# Notes on a nanobody against a Coetzeevirus HNH nuclease domain-containing protein

The binder covered a surface of strands and loops on its target, an HNH nuclease domain-containing protein from Coetzeevirus. The strands presented valine, isoleucine and proline, and the loops included exposed glutamates. Structures and outcomes alike were computed, so every binding effect is a prediction.

Target sequence: MEDVKYLLKNRGTVSDSELLDQITRLMIPIGEVKPLEDYPGYAVTSEGQVISLGGTRTTKSGRVFHVKERVLTQTPIKSGNPVAMVDGKTVRVARLVAKAFVPNHSDYFFVSHINGNQMDNRACNLRWSKRSAE

Starting nanobody: QVKLQESGGGLVQPGESLTLSCAVSVRLSLLLRVGWYRQAPGKQREMVASINVNGKTDYLDSVKGRFTVSRDNTKNTVKLQMNSLKPEDTAIYYCNARDPYLRDLEDYWGQGTQVTVSS

Here is the predicted structure of the unmutated complex.
Amino acid sequence: MEDVKYLLKNRGTVSDSELLDQITRLMIPIGEVKPLEDYPGYAVTSEGQVISLGGTRTTKSGRVFHVKERVLTQTPIKSGNPVAMVDGKTVRVARLVAKAFVPNHSDYFFVSHINGNQMDNRACNLRWSKRSAE
Amino acid sequence: QVKLQESGGGLVQPGESLTLSCAVSVRLSLLLRVGWYRQAPGKQREMVASINVNGKTDYLDSVKGRFTVSRDNTKNTVKLQMNSLKPEDTAIYYCNARDPYLRDLEDYWGQGTQVTVSS
């Protein structure tokens, strides 16, 4: 409810599309899981976990084995933002969570942390913004 | 806590079909994977069929083409259609869900339902 109060206080300073996005973000249920559209075989949770889904793998010799789901390690970069290695690429976790859970009708490029804590990548703590470090 | 309740087990003749159903106490969108395991007496529990959050299915080789796993996100149910049943399919079948609780992935299990295929 504190986040709703914040949005109401600032309704005159943002566009209707941005206000709608911020209200919709507050309604994201805790614990939601979504597959990553850009990275098949991976998922992200609204709590900020990045997960390899695993599955059946075949070796070059033709042997079949199963790989269980695992939570990917997250490492802060120089700015303090955690990254994960997703499909061989280093990707900011905040961006993965925001793309999956946080609406972006205004098509903003940056992701910012509402409480100022760059380690807190829960979807409810993320917003799309016009400027970095907003 | 995720609660799972199986139904649909029973005694059948070889070649017959059964449908197992699993009621899940939470939305399926909270789960990484749902599916079915089985355990025959004296054997290890083995994965039979699963469906991931991205809709991808995975099957034990010996049941491919005979068994089909599906989910209904609106009813929070997971089903296993078992066709062409064989005596070697006799086991207790367990519904399973994998939950991304915090940093440790948790498995939740139903009580199991007996499937017996007479010889």

Numbering ran sequentially along each chain, without an antibody scheme. Each round edited the reference, the best binder so far.

Round 1. The edit was tyrosine in place of Arg33, a CDR1 residue salt-bridged to target Glu69. The variant was predicted to engage the target far less tightly than the reference. No reliable pose emerged, plausibly because neutral tyrosine could not replace the charge pair.

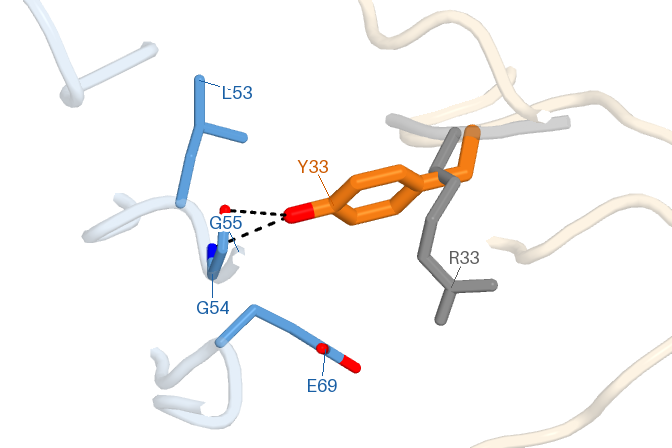
Tyrosine (orange) in place of Arg33 (gray), with target Leu53, Gly54, Gly55 and Glu69 (blue). The close-ups each come from a single predicted structure, whose polar contacts are dashed; the text goes by what most predictions agree on, which may be fewer bonds.

Round 2. Glycine went in place of Asp104 in CDR3, which had no stable target contact. With this edit, binding was predicted to be better, and the variant became the reference. Glycine made no stable contact either, leaving the gain unexplained.

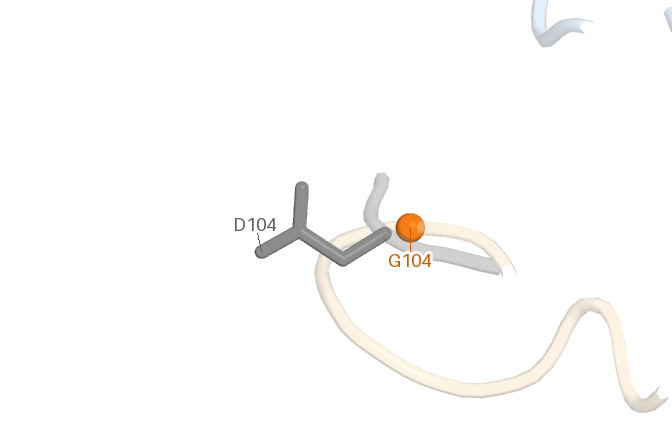
Glycine in place of Asp104, with no target residue close enough to draw.

Round 3. The edits were tryptophan in place of Leu31 and asparagine in place of both Arg98 and Pro100. Leu31 in CDR1 had grazed target Val33. In CDR3, Arg98 had salt-bridged target Glu69, while Pro100 lay against target Val33, Thr45 and Ile51, its backbone hydrogen-bonded to target Gln49. The prediction classed the set as strongly affinity-lowering. No dependable pose formed; lost charge pairing and nonpolar packing may both have contributed.

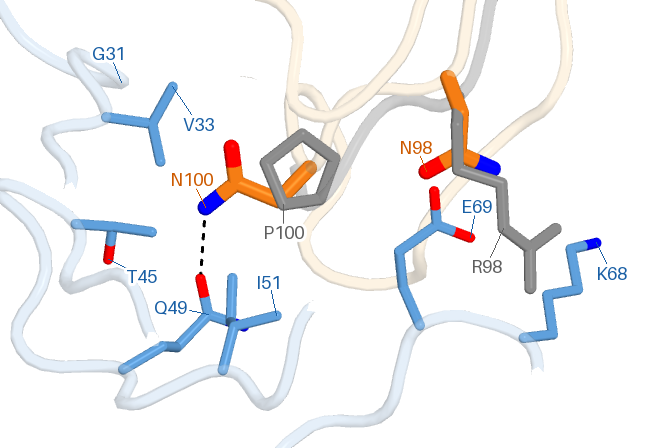
Asparagines in place of Arg98 and Pro100, with target Val33, Thr45, Ile51 and Glu69.

Round 4. Glycine went in place of Ser29, lysine in place of Arg33 and proline in place of Asn54. Ser29 in CDR1 had hydrogen-bonded to target Glu32 and the target Val33 backbone, Arg33 had paired with target Glu69, and Asn54 in CDR2 had touched target Pro35 and Leu53. Predicted binding went sharply downward. The pose was uncertain, and no single edit could be blamed.

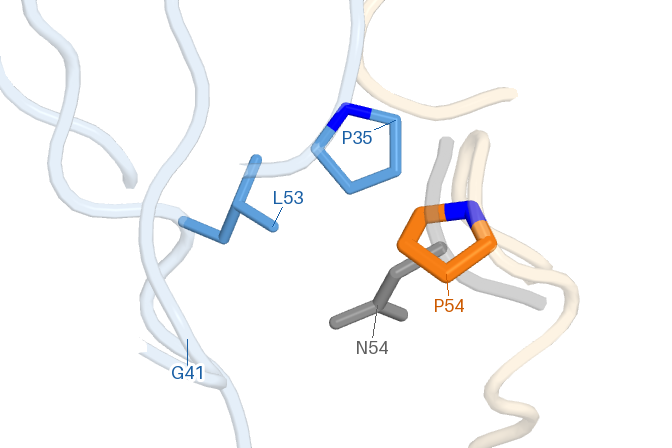
Proline in place of Asn54, overlaid on the reference pose, with target Pro35, Gly41 and Leu53.

Round 5. Isoleucine went in place of Leu31, which had grazed target Val33. This binder was predicted to hold about as tightly as the reference, which stayed. Isoleucine's contact was equally faint, suggesting a peripheral position.

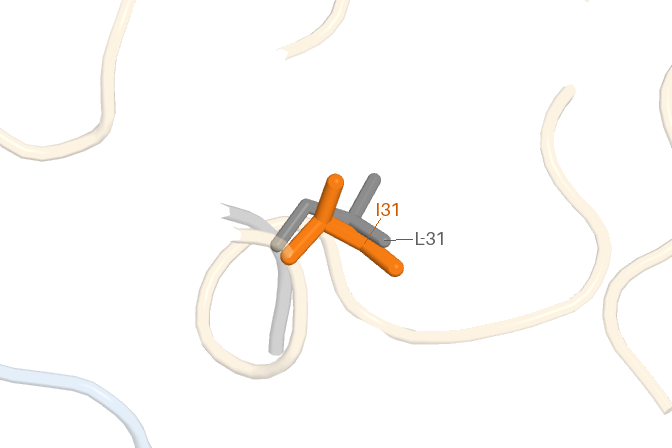
Isoleucine in place of Leu31, with no target residue in drawing range.

Round 6. The edit was glutamate in place of Arg98, which had rested on target Glu69 in a salt bridge. With it, binding was expected to be far worse. Glu98 sat near that same carboxylate, probably turning attraction into repulsion.

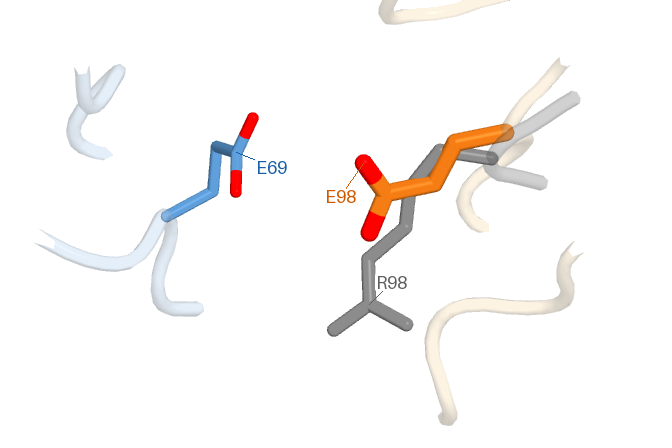
Glutamate in place of Arg98, with target Glu69.

Round 7. Arginine went in place of Asp99, a CDR3 residue without lasting target contact. The variant was computed to be affinity-enhancing and became the reference. Arg99 also made no lasting contact, but packing against target Glu69 passed from binder Arg98 to Arg33. A loop adjustment or longer-range attraction to the glutamates may have helped.

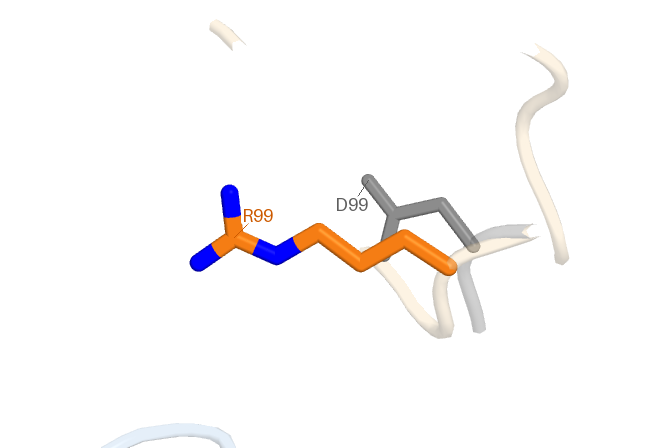
Arginine in place of Asp99, with no target residue near enough to show.

Round 8. The edits were lysine in place of Arg33 and arginine in place of both Pro100 and Leu105. Arg33 had paired with target Glu69, Pro100 had covered target Val33, Thr45 and Ile51, and Leu105 in CDR3 had leaned on target Glu69 and Val71. Predicted binding fell steeply. No trustworthy pose remained, perhaps because long, charged side chains suited the nonpolar contacts poorly.

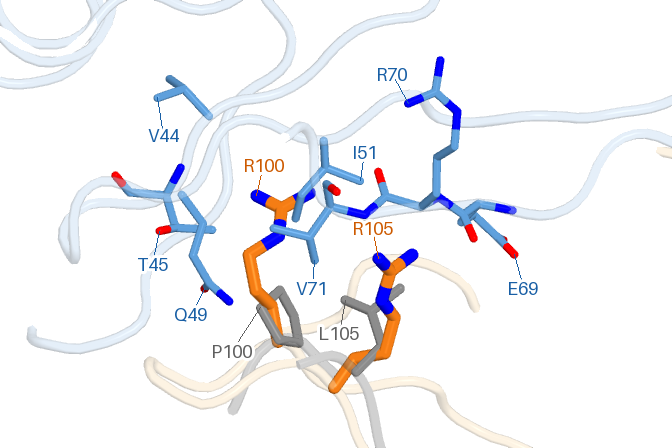
Arginines in place of Pro100 and Leu105, overlaid on the reference pose, with target Thr45, Ile51, Glu69 and Val71.

Round 9. Isoleucine went in place of Pro100, which had covered target Val33, Thr45 and Ile51. The variant was modelled as binding about as tightly as the reference and was not kept. Ile100 met target Gln49, Ile51 and Val71, while binder Leu32 reached target Val33, suggesting that rearranged nonpolar packing could substitute.

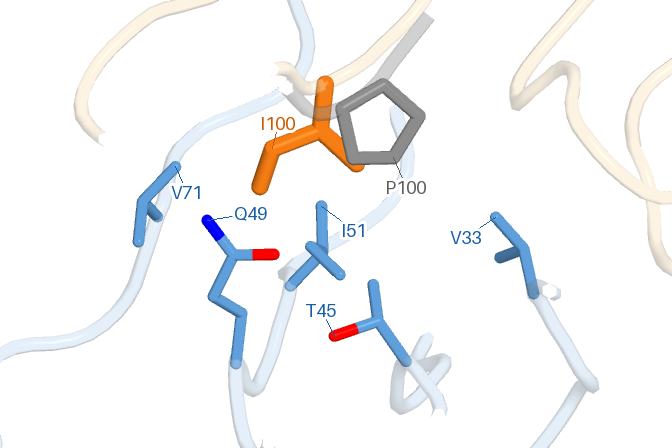
Isoleucine in place of Pro100, with target Val33, Thr45, Gln49, Ile51 and Val71.

Round 10. Isoleucine went in place of Leu32, methionine in place of Arg103 and lysine in place of Leu105. Leu32 in CDR1 had contacted target Ile51, Leu53 and Glu69. In CDR3, Arg103 had brushed target Gln49 and Val71, and Leu105 had rested on target Glu69 and Val71. With these edits, predicted binding was worse. Ile32 lost target Leu53, and neither Met103 nor Lys105 held a contact, so reduced packing was a plausible cause.

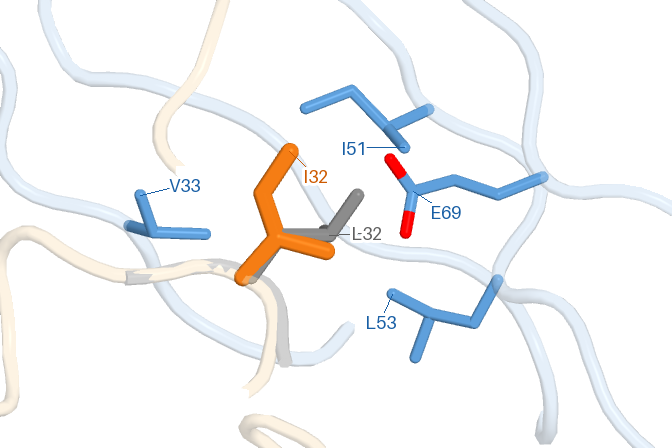
Isoleucine in place of Leu32, with target Val33, Ile51, Leu53 and Glu69.

Round 11. The edit was methionine in place of Leu102 in CDR3, whose backbone had hydrogen-bonded to target Gln49. It was predicted to be roughly affinity-preserving, and the reference stayed. The bond persisted, presumably because it needed no particular side chain.

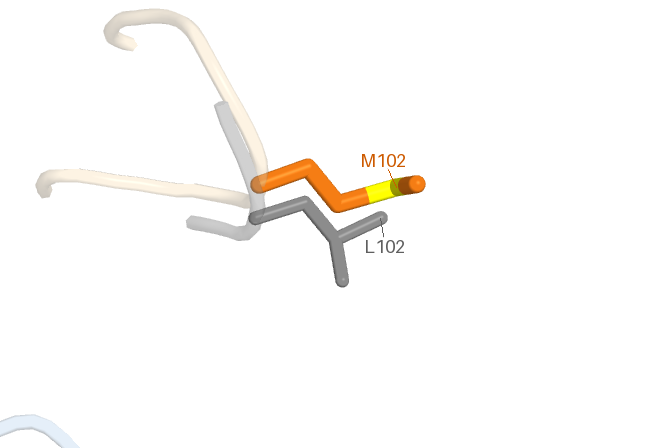
Methionine in place of Leu102, with no target residue in drawing range.

Round 12. Asparagine went in place of Ser29, tryptophan in place of Leu31 and alanine in place of Arg33. Ser29 had hydrogen-bonded to target Glu32 and Val33, Leu31 had grazed that valine, and Arg33 had paired with target Glu69. Computed binding dropped sharply. Asn29 and Trp31 kept their predecessors' contacts, but Ala33 held none, and binder Arg27 lost its salt bridge to target Glu32. The missing charge pairs probably mattered, though no edit was isolated.

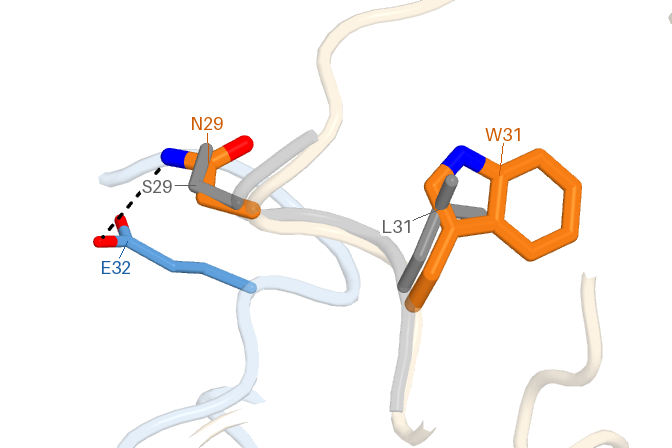
Asparagine in place of Ser29 and tryptophan in place of Leu31, with target Glu32.

Round 13. The edits were phenylalanine in place of Leu31, glycine in place of Leu102 and aspartate in place of Gly104. Leu31 had brushed target Val33, the Leu102 backbone had bonded to target Gln49, and Gly104 had skimmed target Gln49 and Val71. This binder was predicted to engage more tightly than the reference and replaced it. Gly102 kept the backbone bond, Phe31 and Asp104 made only faint contacts, and some contacts elsewhere disappeared. None of this explained the gain.

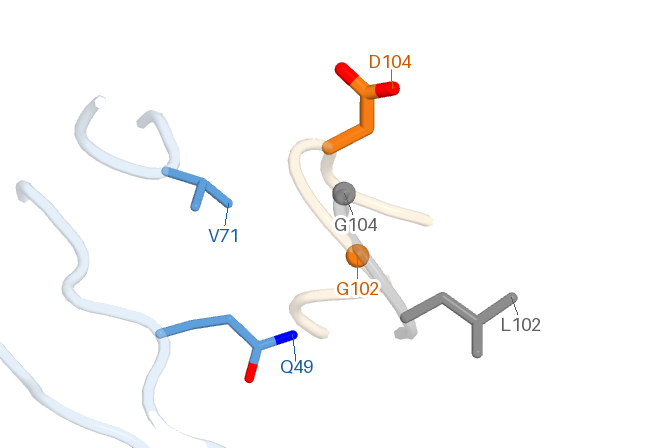
Glycine in place of Leu102 and aspartate in place of Gly104, with target Gln49 and Val71.

Round 14. Asparagine went in place of Ser29, glycine in place of Val53 and arginine in place of Leu105. Ser29 had bonded to target Glu32 and Val33, Val53 in CDR2 had nestled against target Val33, Pro35 and Leu53, and Leu105 had met target Glu69 and Val71. With these edits, binding was expected to be much worse. The binder could not be placed reliably, possibly through loss of hydrophobic packing.

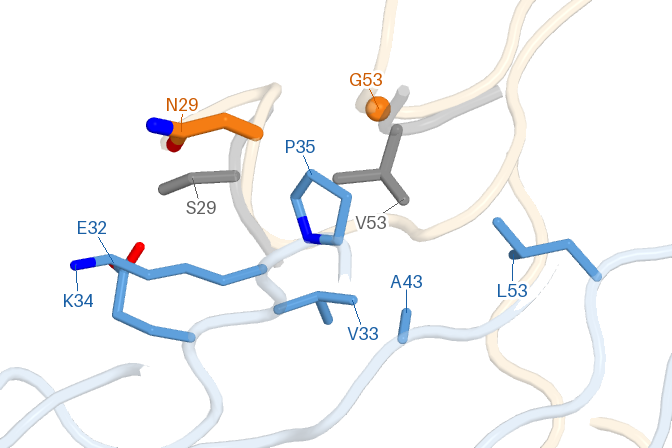
Asparagine in place of Ser29 and glycine in place of Val53, overlaid on the reference pose, with target Glu32, Val33, Pro35 and Leu53.

Round 15. Histidine went in place of Asn52 in CDR2, which had scarcely reached target Leu53. The edit was computed to be about affinity-neutral and was not kept. His52 lay against target Leu53 and hydrogen-bonded to its backbone and to target Glu69. The cost of stripping water from polar groups may have offset these bonds.

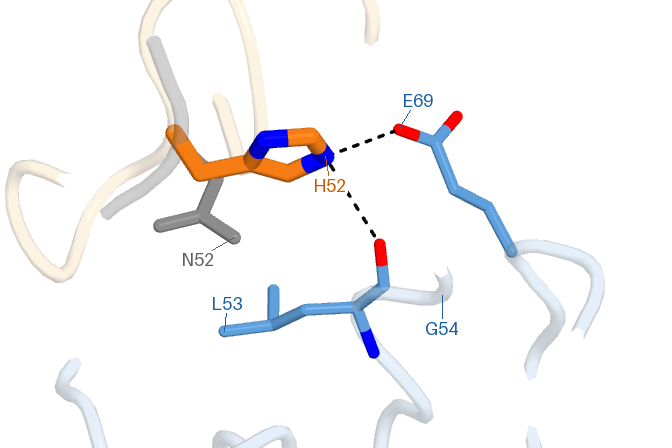
Histidine in place of Asn52, with target Leu53, Gly54 and Glu69.

The best design came from round 13 and was predicted to bind far better than the start, with a confidently modelled interface. It carried Phe31, Arg99 and Gly102, while position 104 had returned to aspartate.

Final nanobody: QVKLQESGGGLVQPGESLTLSCAVSVRLSLFLRVGWYRQAPGKQREMVASINVNGKTDYLDSVKGRFTVSRDNTKNTVKLQMNSLKPEDTAIYYCNARRPYGRDLEDYWGQGTQVTVSS

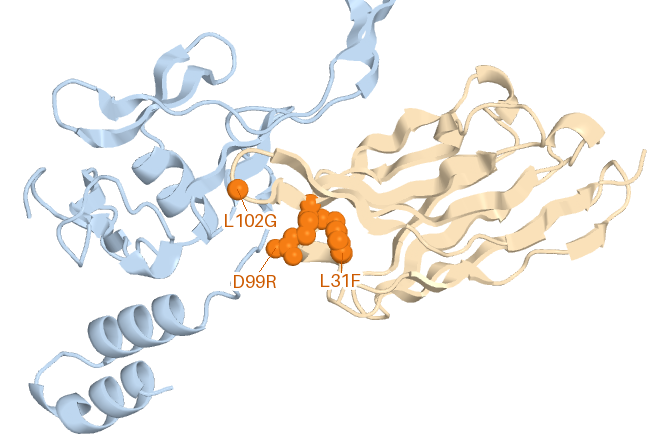
The final complex, with the target pale blue, the binder pale orange and side chains differing from the start as orange spheres.

Overall, the predictions favored arginines at binder positions 33 and 98 facing target Glu69, with binder Arg27 and Ser29 engaging target Glu32. They favored nonpolar side chains at binder positions 32, 53, 100 and 105 over target Val33, Ile51, Leu53 and Val71, although that evidence came mostly from combined edits. Proline or isoleucine served at binder position 100, arginine outdid aspartate at 99, and position 102 bonded through its backbone. The predictions argued against removing either arginine facing target Glu69, placing an acid beside it, or trading the nonpolar contacts for charged side chains or glycine.